How does an antibody grip a surface where charged side chains lie next to greasy ones? The site here mixes glutamates, an arginine and a lysine with leucines and alanines, spread over short helices and their adjoining loops. Covering the nonpolar parts can drive binding, but burying a charge without a partner is costly. The target is an HTH cro/C1-type domain-containing protein from Bacteroidota, possibly just one domain of it, and the binder is an antibody Fv. All structures and binding effects described here are computed, not measured.

Target sequence: MSTNVIKKNKTKQIRLDICSQFSRVCNMDDIDLFKKNLGKRIAQLREERGLTQPNLGALINKDFQSISRIENGHVNASGYILKQIADALKVSMNDLFDFDSTID

Starting antibody: VH: QVQLVQSGAEVQKPGASVKVSCKASGYTFTKLHINWVRQATGQGLEWMGWMYPKTGTAGYAQKFQGRVTLTRNTSISTAYMELTSLRSEDTAVYYCATGPFDPDINRGVLEYWGQGTLVTVSS VL: DIQLTQSPSSLSASVGDSVTITCRASQGIINFLAWYQQRPGKVPEVLIYAASNLQSGVPSRFSGSGSGTDFTLTISSLQPEDVATYYCQKALGIDSTFGQGTRLEIK

Numbering runs sequentially along each chain and follows no antibody scheme. Binder residues are marked heavy or light, and all others belong to the target.

In the starting model, heavy His33 hydrogen-bonds to the backbone of target Glu48 and Gly50, while heavy Tyr52, Lys54 and Thr55 gather around Glu47 and Glu48. The light chain covers target Arg49, Leu51, Ala58 and Leu59, and light Asp95 forms a salt bridge with Lys90. Each variant is compared with the parent sequence, meaning the best design up to that point.

Is light Ile94Leu harmful or helpful?

Result: Harmful, by prediction. Light Ile94, in CDR-L3, lies against target Arg49 and shares a backbone hydrogen bond with it. With leucine, the complex cannot be modelled reliably. The two residues are isomers, so branching may matter in this setting, though no contacts are available to show how. The parent sequence stays.

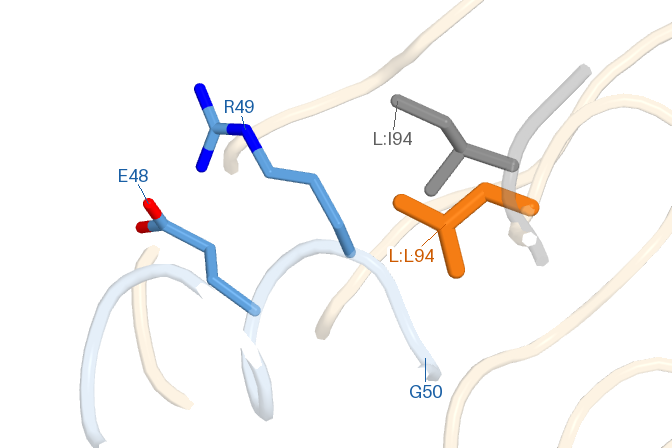
Light Ile94Leu near target Glu48, Arg49 and Gly50, with the old side chain gray, the new one orange and target residues blue. In every panel, a dashed line is a polar contact in that particular model; the discussion ignores those that don't recur across predictions.

Is there any binding benefit from light Phe32Trp?

Result: Yes, a predicted benefit. In CDR-L1, phenylalanine rests on target Ala58, whereas tryptophan also reaches Leu59. The larger ring probably covers more of this nonpolar helix face. Heavy Trp50 and Thr57 also gain contacts with target Glu48. The mutation is carried forward.

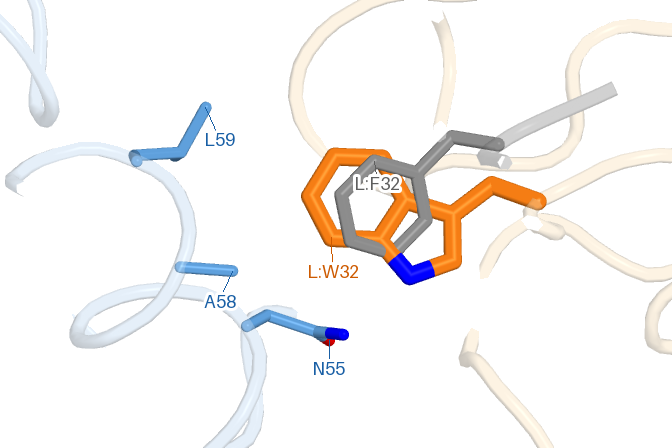
Light Phe32Trp beside target Asn55, Ala58 and Leu59.

What happens to affinity when light Leu92Asn is introduced?

Result: Predicted affinity falls sharply. Light Leu92, in CDR-L3, sits against target Leu51 and Asn55, and the asparagine variant yields no dependable pose. A polar amide is likely a poor neighbour for the target's leucine. Leu92 is retained.

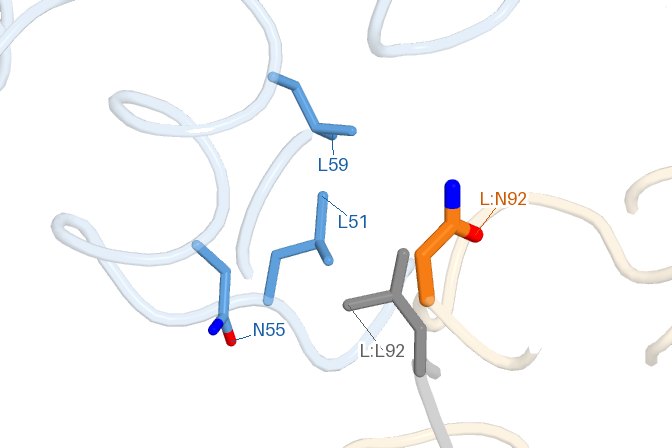
Light Leu92Asn with target Leu51, Asn55 and Leu59.

Would a variant with heavy Trp50Tyr and Thr57Phe be expected to bind less well than the parent sequence?

Result: No, better binding is predicted. Both positions are in CDR-H2. Heavy Trp50 touches target Glu48 and Arg49, while tyrosine keeps only Arg49. Heavy Thr57 hydrogen-bonds to Glu48, and phenylalanine trades that bond for packing against both Glu48 and Arg49. These long charged side chains have hydrocarbon stems that can support a ring. Neither mutation can be credited separately, and both are adopted.

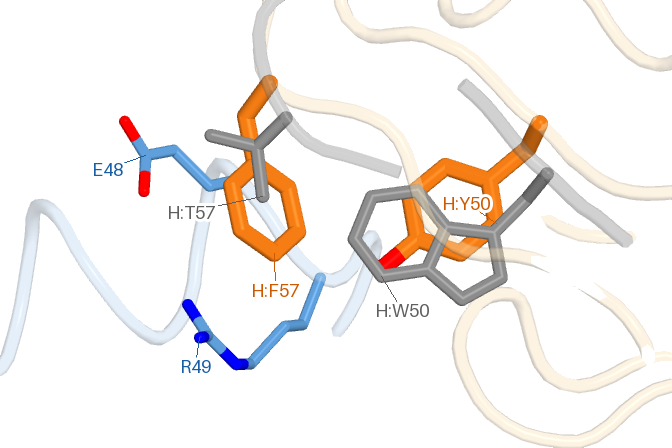
Heavy Thr57Phe and Trp50Tyr next to target Glu48 and Arg49.

Is light Ile30Val harmful or helpful?

Result: Neither, the model suggests. This CDR-L1 isoleucine only grazes target Ala58, and the shorter valine makes no lasting contact. Heavy Tyr52 also stops packing on Glu47. Both contacts seem to contribute little, and the parent sequence is unchanged.

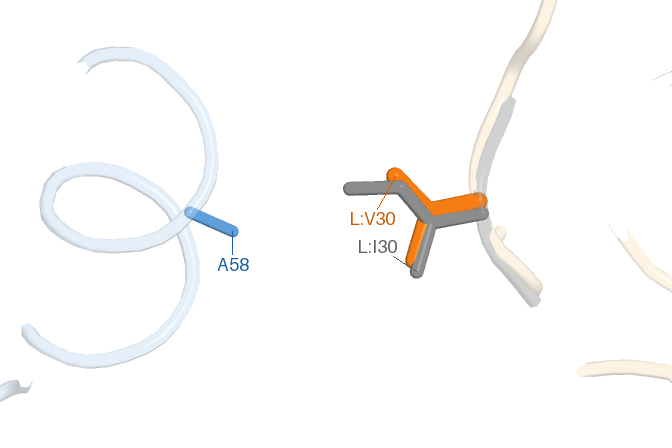
Light Ile30Val near target Ala58.

Does heavy Phe57Lys bring any binding benefit?

Result: None. It is a large predicted liability. Lysine still lies along target Glu48, but it replaces the ring's contact with Arg49 with a nearby positive charge, which probably repels the arginine. Heavy Tyr50 also loses Arg49, and light Ile94 loses Leu89. Phe57 stays.

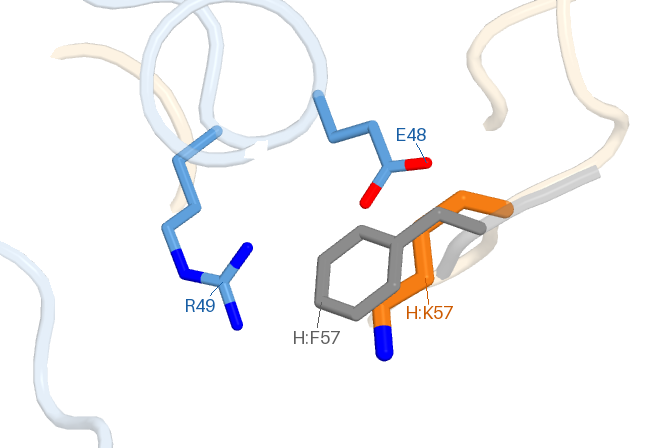
Heavy Phe57Lys beside target Glu48 and Arg49.

What happens to affinity with heavy Tyr52Phe?

Result: Computed affinity holds steady. Either ring at this CDR-H2 position packs against target Glu47 and Glu48, so the hydroxyl appears dispensable. With nothing gained, the parent sequence keeps its tyrosine.

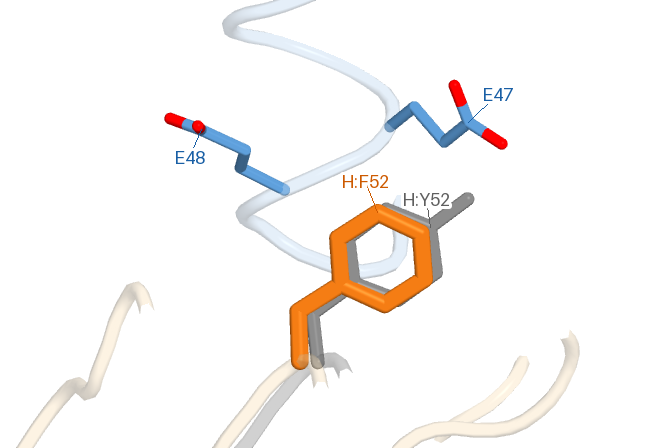
Heavy Tyr52Phe with target Glu47 and Glu48.

Is weaker binding predicted for heavy Phe57Leu?

Result: Yes, much weaker binding is predicted. Leucine keeps the contact with target Glu48 but not with Arg49, and heavy Tyr52 loses Glu47. Leucine adds no charge, so repulsion cannot be the only way to spoil this position. The broad, flat face of the ring may be what counts. The variant is set aside.

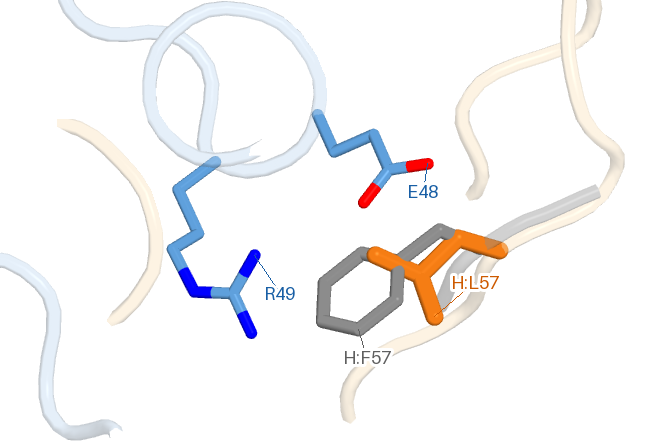
Heavy Phe57Leu next to target Glu48 and Arg49.

Is the combination of heavy Tyr50Thr, heavy Thr55Val and light Asp95Lys harmful or helpful?

Result: Very harmful, according to the prediction. In the parent sequence, heavy Tyr50 leans on target Arg49, heavy Thr55 hydrogen-bonds to Glu48, and light Asp95 pairs with Lys90. The variant has no reliable pose. It removes a ring, removes a hydroxyl and reverses a charge facing a lysine, and any of these could be responsible. None is kept.

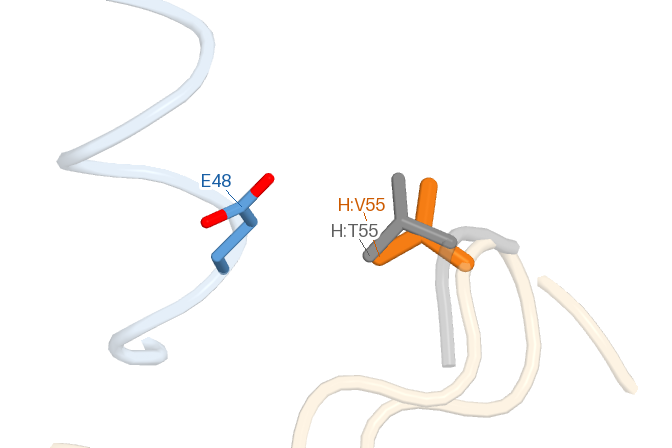
Heavy Thr55Val beside target Glu48.

Is there any binding benefit from heavy Phe57Arg, Pro103Arg and Asn106Thr together?

Result: None, and the predicted loss is large. Beforehand, heavy Phe57 covers target Glu48 and Arg49, while in CDR-H3 heavy Pro103 brushes Thr52 and heavy Asn106 hydrogen-bonds to Asn55. Afterwards, the antibody cannot be placed with confidence. Arginine at heavy 57 may repeat lysine's problem, but the effects cannot be separated. The parent sequence stands.

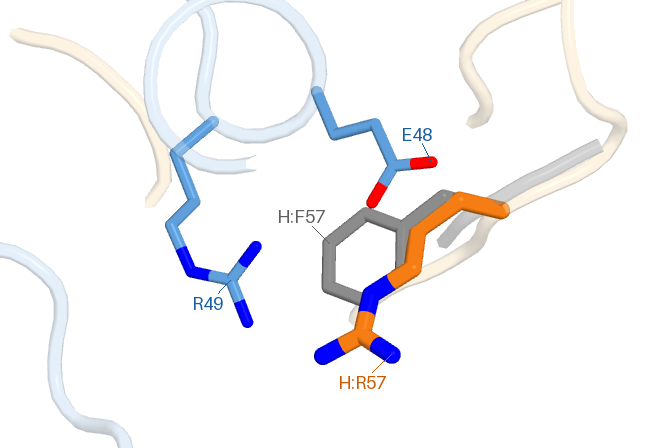
Heavy Phe57Arg with target Glu48 and Arg49.

What happens to affinity when light Ile94Met is introduced?

Result: Modelled affinity stays about level. Methionine preserves the backbone hydrogen bond and packing with target Arg49, but touches Gly50 in place of Leu89 and Lys90. Heavy His33 meanwhile loses its contacts with Gly50. The site seems able to accommodate a different nonpolar shape, though without profit, so Ile94 remains.

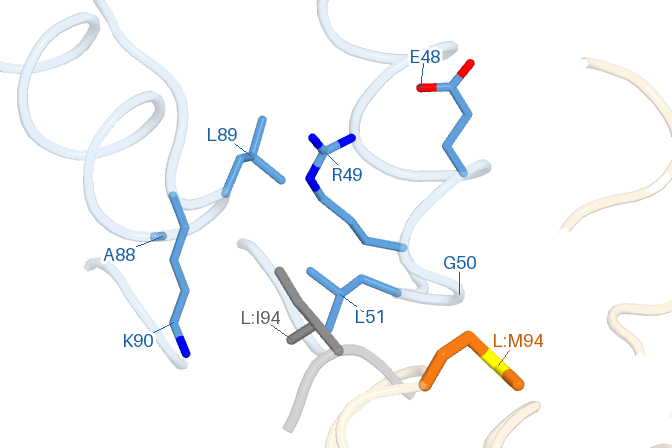
Light Ile94Met among target Arg49, Gly50, Leu51, Leu89 and Lys90.

Would the heavy Phe57Pro variant be expected to bind less well?

Result: Yes, far weaker binding is expected. Proline reaches target Glu48 but not Arg49, and light Ile94 loses Leu89. Its small ring offers no aromatic face and may also strain the backbone. Phenylalanine is retained.

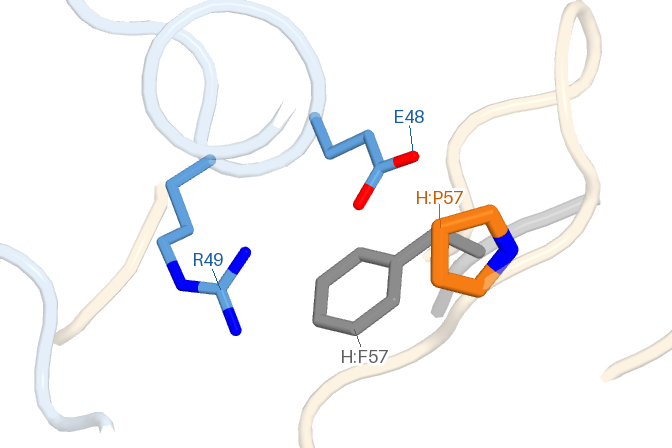
Heavy Phe57Pro near target Glu48 and Arg49.

Is heavy Tyr50Arg harmful or helpful?

Result: Strongly harmful, the computation indicates. Tyrosine rests on target Arg49, whereas the new arginine hardly meets it. Contacts also disappear between heavy His33 and Gly50, heavy Asn106 and Asn55, and light Trp32 and Ala58. A positive charge in place of a ring near Arg49 may unsettle the wider interface. The mutation is dropped.

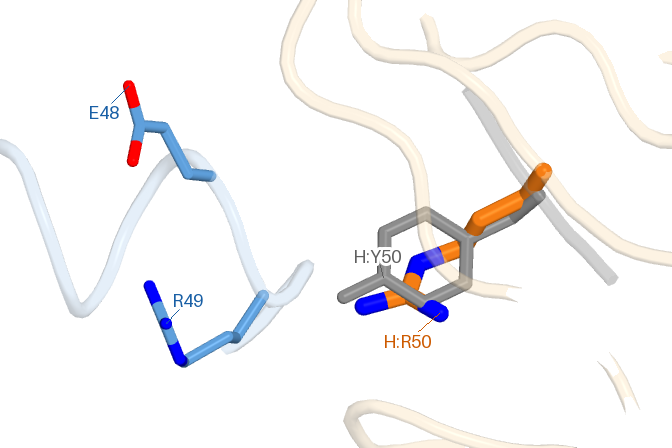
Heavy Tyr50Arg beside target Glu48 and Arg49.

Does heavy Arg107Gly offer any binding benefit?

Result: No benefit and no harm are predicted. This CDR-H3 arginine lies on target Gly50, while glycine only skims Gly50 and Asn55. Heavy Asn106 loses its hydrogen bond to Asn55 as well. Since the whole side chain can go, the arginine probably adds little overall. The parent sequence carries on unchanged.

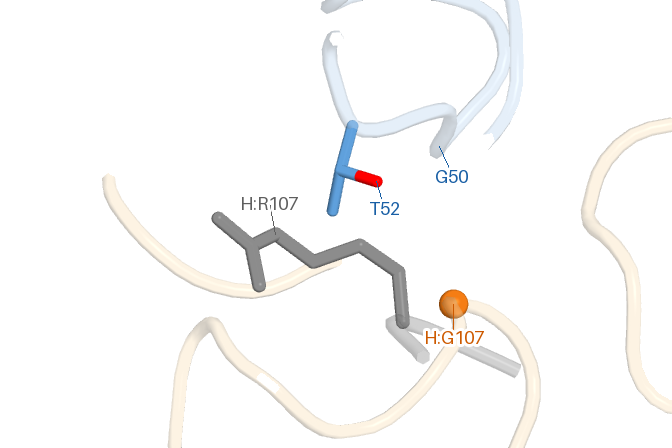
Heavy Arg107Gly near target Gly50 and Thr52.

What happens to affinity with heavy Tyr50Phe?

Result: Predicted affinity rises. Phenylalanine has only a faint contact with target Arg49, less than tyrosine has, so its own contacts do not explain the gain. Its neighbours shift, however. Heavy His33 exchanges backbone hydrogen bonds to Glu47 and Glu48 for one to Arg49 and stops packing on Gly50, while heavy Tyr52 settles onto Arg49 and Gly50. Removing the hydroxyl may let the antibody seat better. This variant becomes the parent sequence.

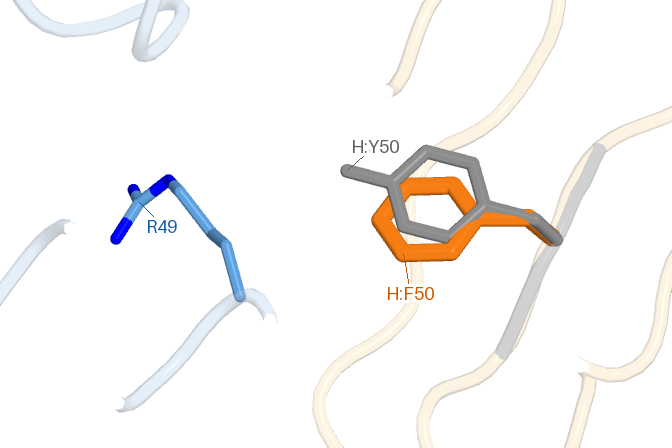
Heavy Tyr50Phe beside target Arg49, with the old binder laid onto the new pose.

Would heavy Asn106Pro be expected to weaken binding?

Result: Yes, weaker binding is predicted. In the current pose, heavy Asn106 just brushes target Asn55 and Ala58. Proline makes no persistent contact, and heavy Arg107 loses its packing on Leu51. Because the asparagine touches so little, the cost may come from proline reshaping CDR-H3. Asn106 stays.

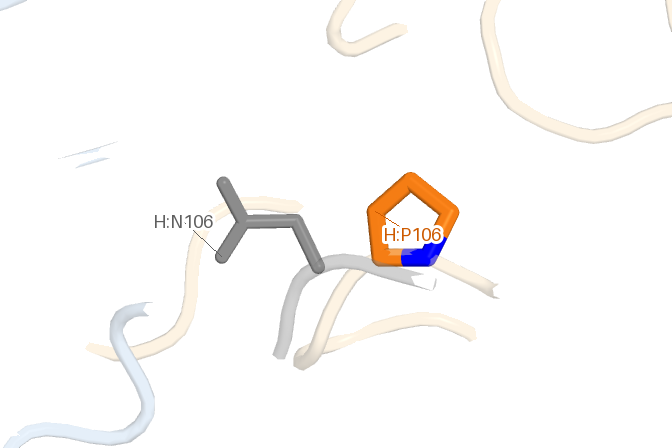
Heavy Asn106Pro, with the old binder laid onto the new pose and no target residue close enough to draw.

Is the combination of heavy Arg107Thr, light Leu92Met and light Ile94Leu harmful or helpful?

Result: Helpful, by prediction. Heavy Arg107 bonds to the backbone of target Gly50 and lies against Leu51, whereas threonine hydrogen-bonds to Asn55. Light Met92 keeps leucine's contact with Leu59, and light Leu94 keeps isoleucine's contacts with Arg49, Leu51, Leu89 and Lys90. Light Trp32 shifts from Ala58 to Leu59.

No single mutation can claim the gain. Light Ile94Leu is unfavorable alone in the starting antibody, so either its surroundings now suit it or the other mutations outweigh its cost. All three are carried forward.

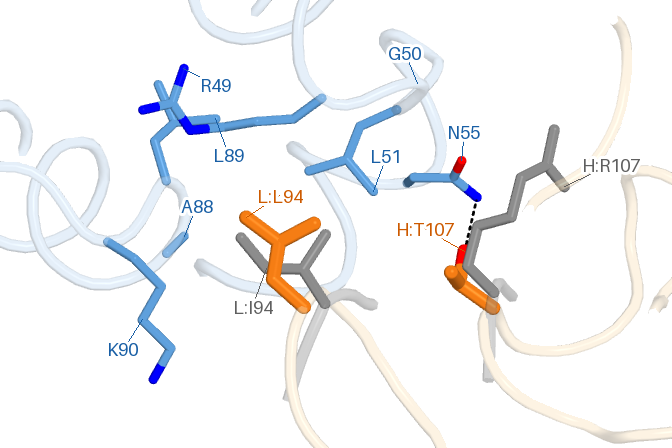
Light Ile94Leu and heavy Arg107Thr with target Arg49, Gly50, Leu51, Asn55, Leu89 and Lys90.

Is there any binding benefit from heavy Phe57Leu with heavy Pro103Leu?

Result: None. The pair is a large predicted liability. Heavy 103 has no stable target contact as either residue. Heavy Leu57 touches both Glu48 and Arg49, as phenylalanine does, while light Met92 loses Leu59 and light Trp32 regains Ala58. These contacts hardly explain so large a loss. The earlier result for Phe57Leu alone points to the missing ring, although Pro103Leu may contribute. Neither is adopted.

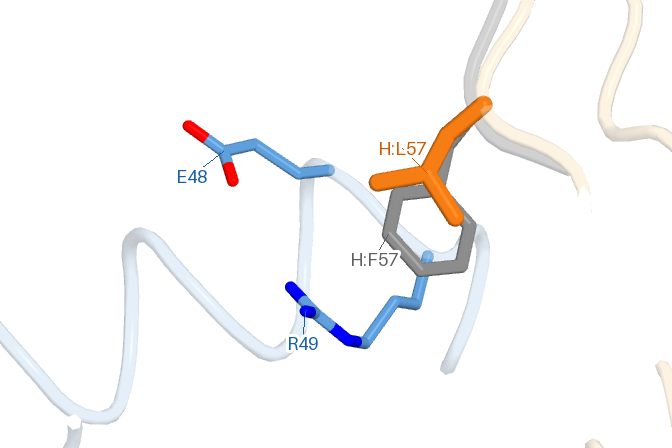
Heavy Phe57Leu against target Glu48 and Arg49.

The best design overall therefore carries heavy Trp50Phe, Thr57Phe and Arg107Thr with light Phe32Trp, Leu92Met and Ile94Leu. It is predicted to bind far better than the starting antibody, and its interface is modelled with confidence.

Final antibody: VH: QVQLVQSGAEVQKPGASVKVSCKASGYTFTKLHINWVRQATGQGLEWMGFMYPKTGFAGYAQKFQGRVTLTRNTSISTAYMELTSLRSEDTAVYYCATGPFDPDINTGVLEYWGQGTLVTVSS VL: DIQLTQSPSSLSASVGDSVTITCRASQGIINWLAWYQQRPGKVPEVLIYAASNLQSGVPSRFSGSGSGTDFTLTISSLQPEDVATYYCQKAMGLDSTFGQGTRLEIK

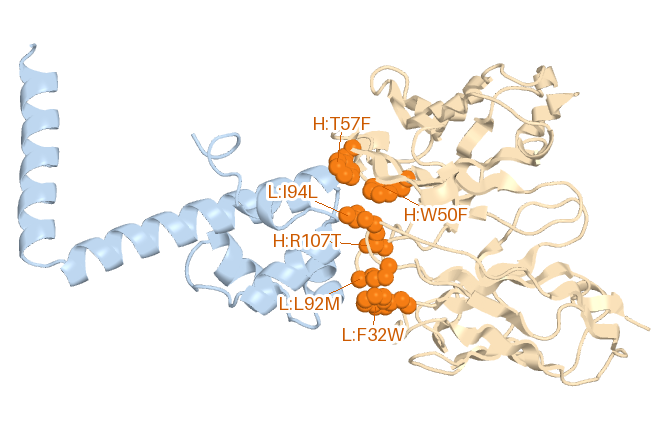
The final complex, with the target pale blue, the binder pale orange and side chains that differ from the start as orange spheres.

What, then, does this target want from a binder?

The predictions favor aromatic rings around target Glu48 and Arg49. Heavy Phe57 is the clearest case, since lysine, leucine and proline each fare far worse there. Phenylalanine is also preferred to tyrosine at heavy 50, while either ring serves at heavy 52 in the setting tested.

On the light chain, they favor nonpolar cover: tryptophan at 32 and leucine or methionine at 92 by target Leu59, and an aliphatic residue at 94 against Arg49, Leu51, Leu89 and Lys90. The best shape at light 94 may depend on its neighbours.

Polar contacts complete the modelled interface. Heavy His33 and Thr55 bond to the target backbone, heavy Thr107 bonds to Asn55, and light Asp95 pairs with Lys90, though none is tested alone. Light 30 and heavy 107 appear to tolerate smaller residues. The predictions argue against positive charge at heavy 50 or 57, asparagine at light 92, proline at heavy 106 and, above all, giving up the ring at heavy 57.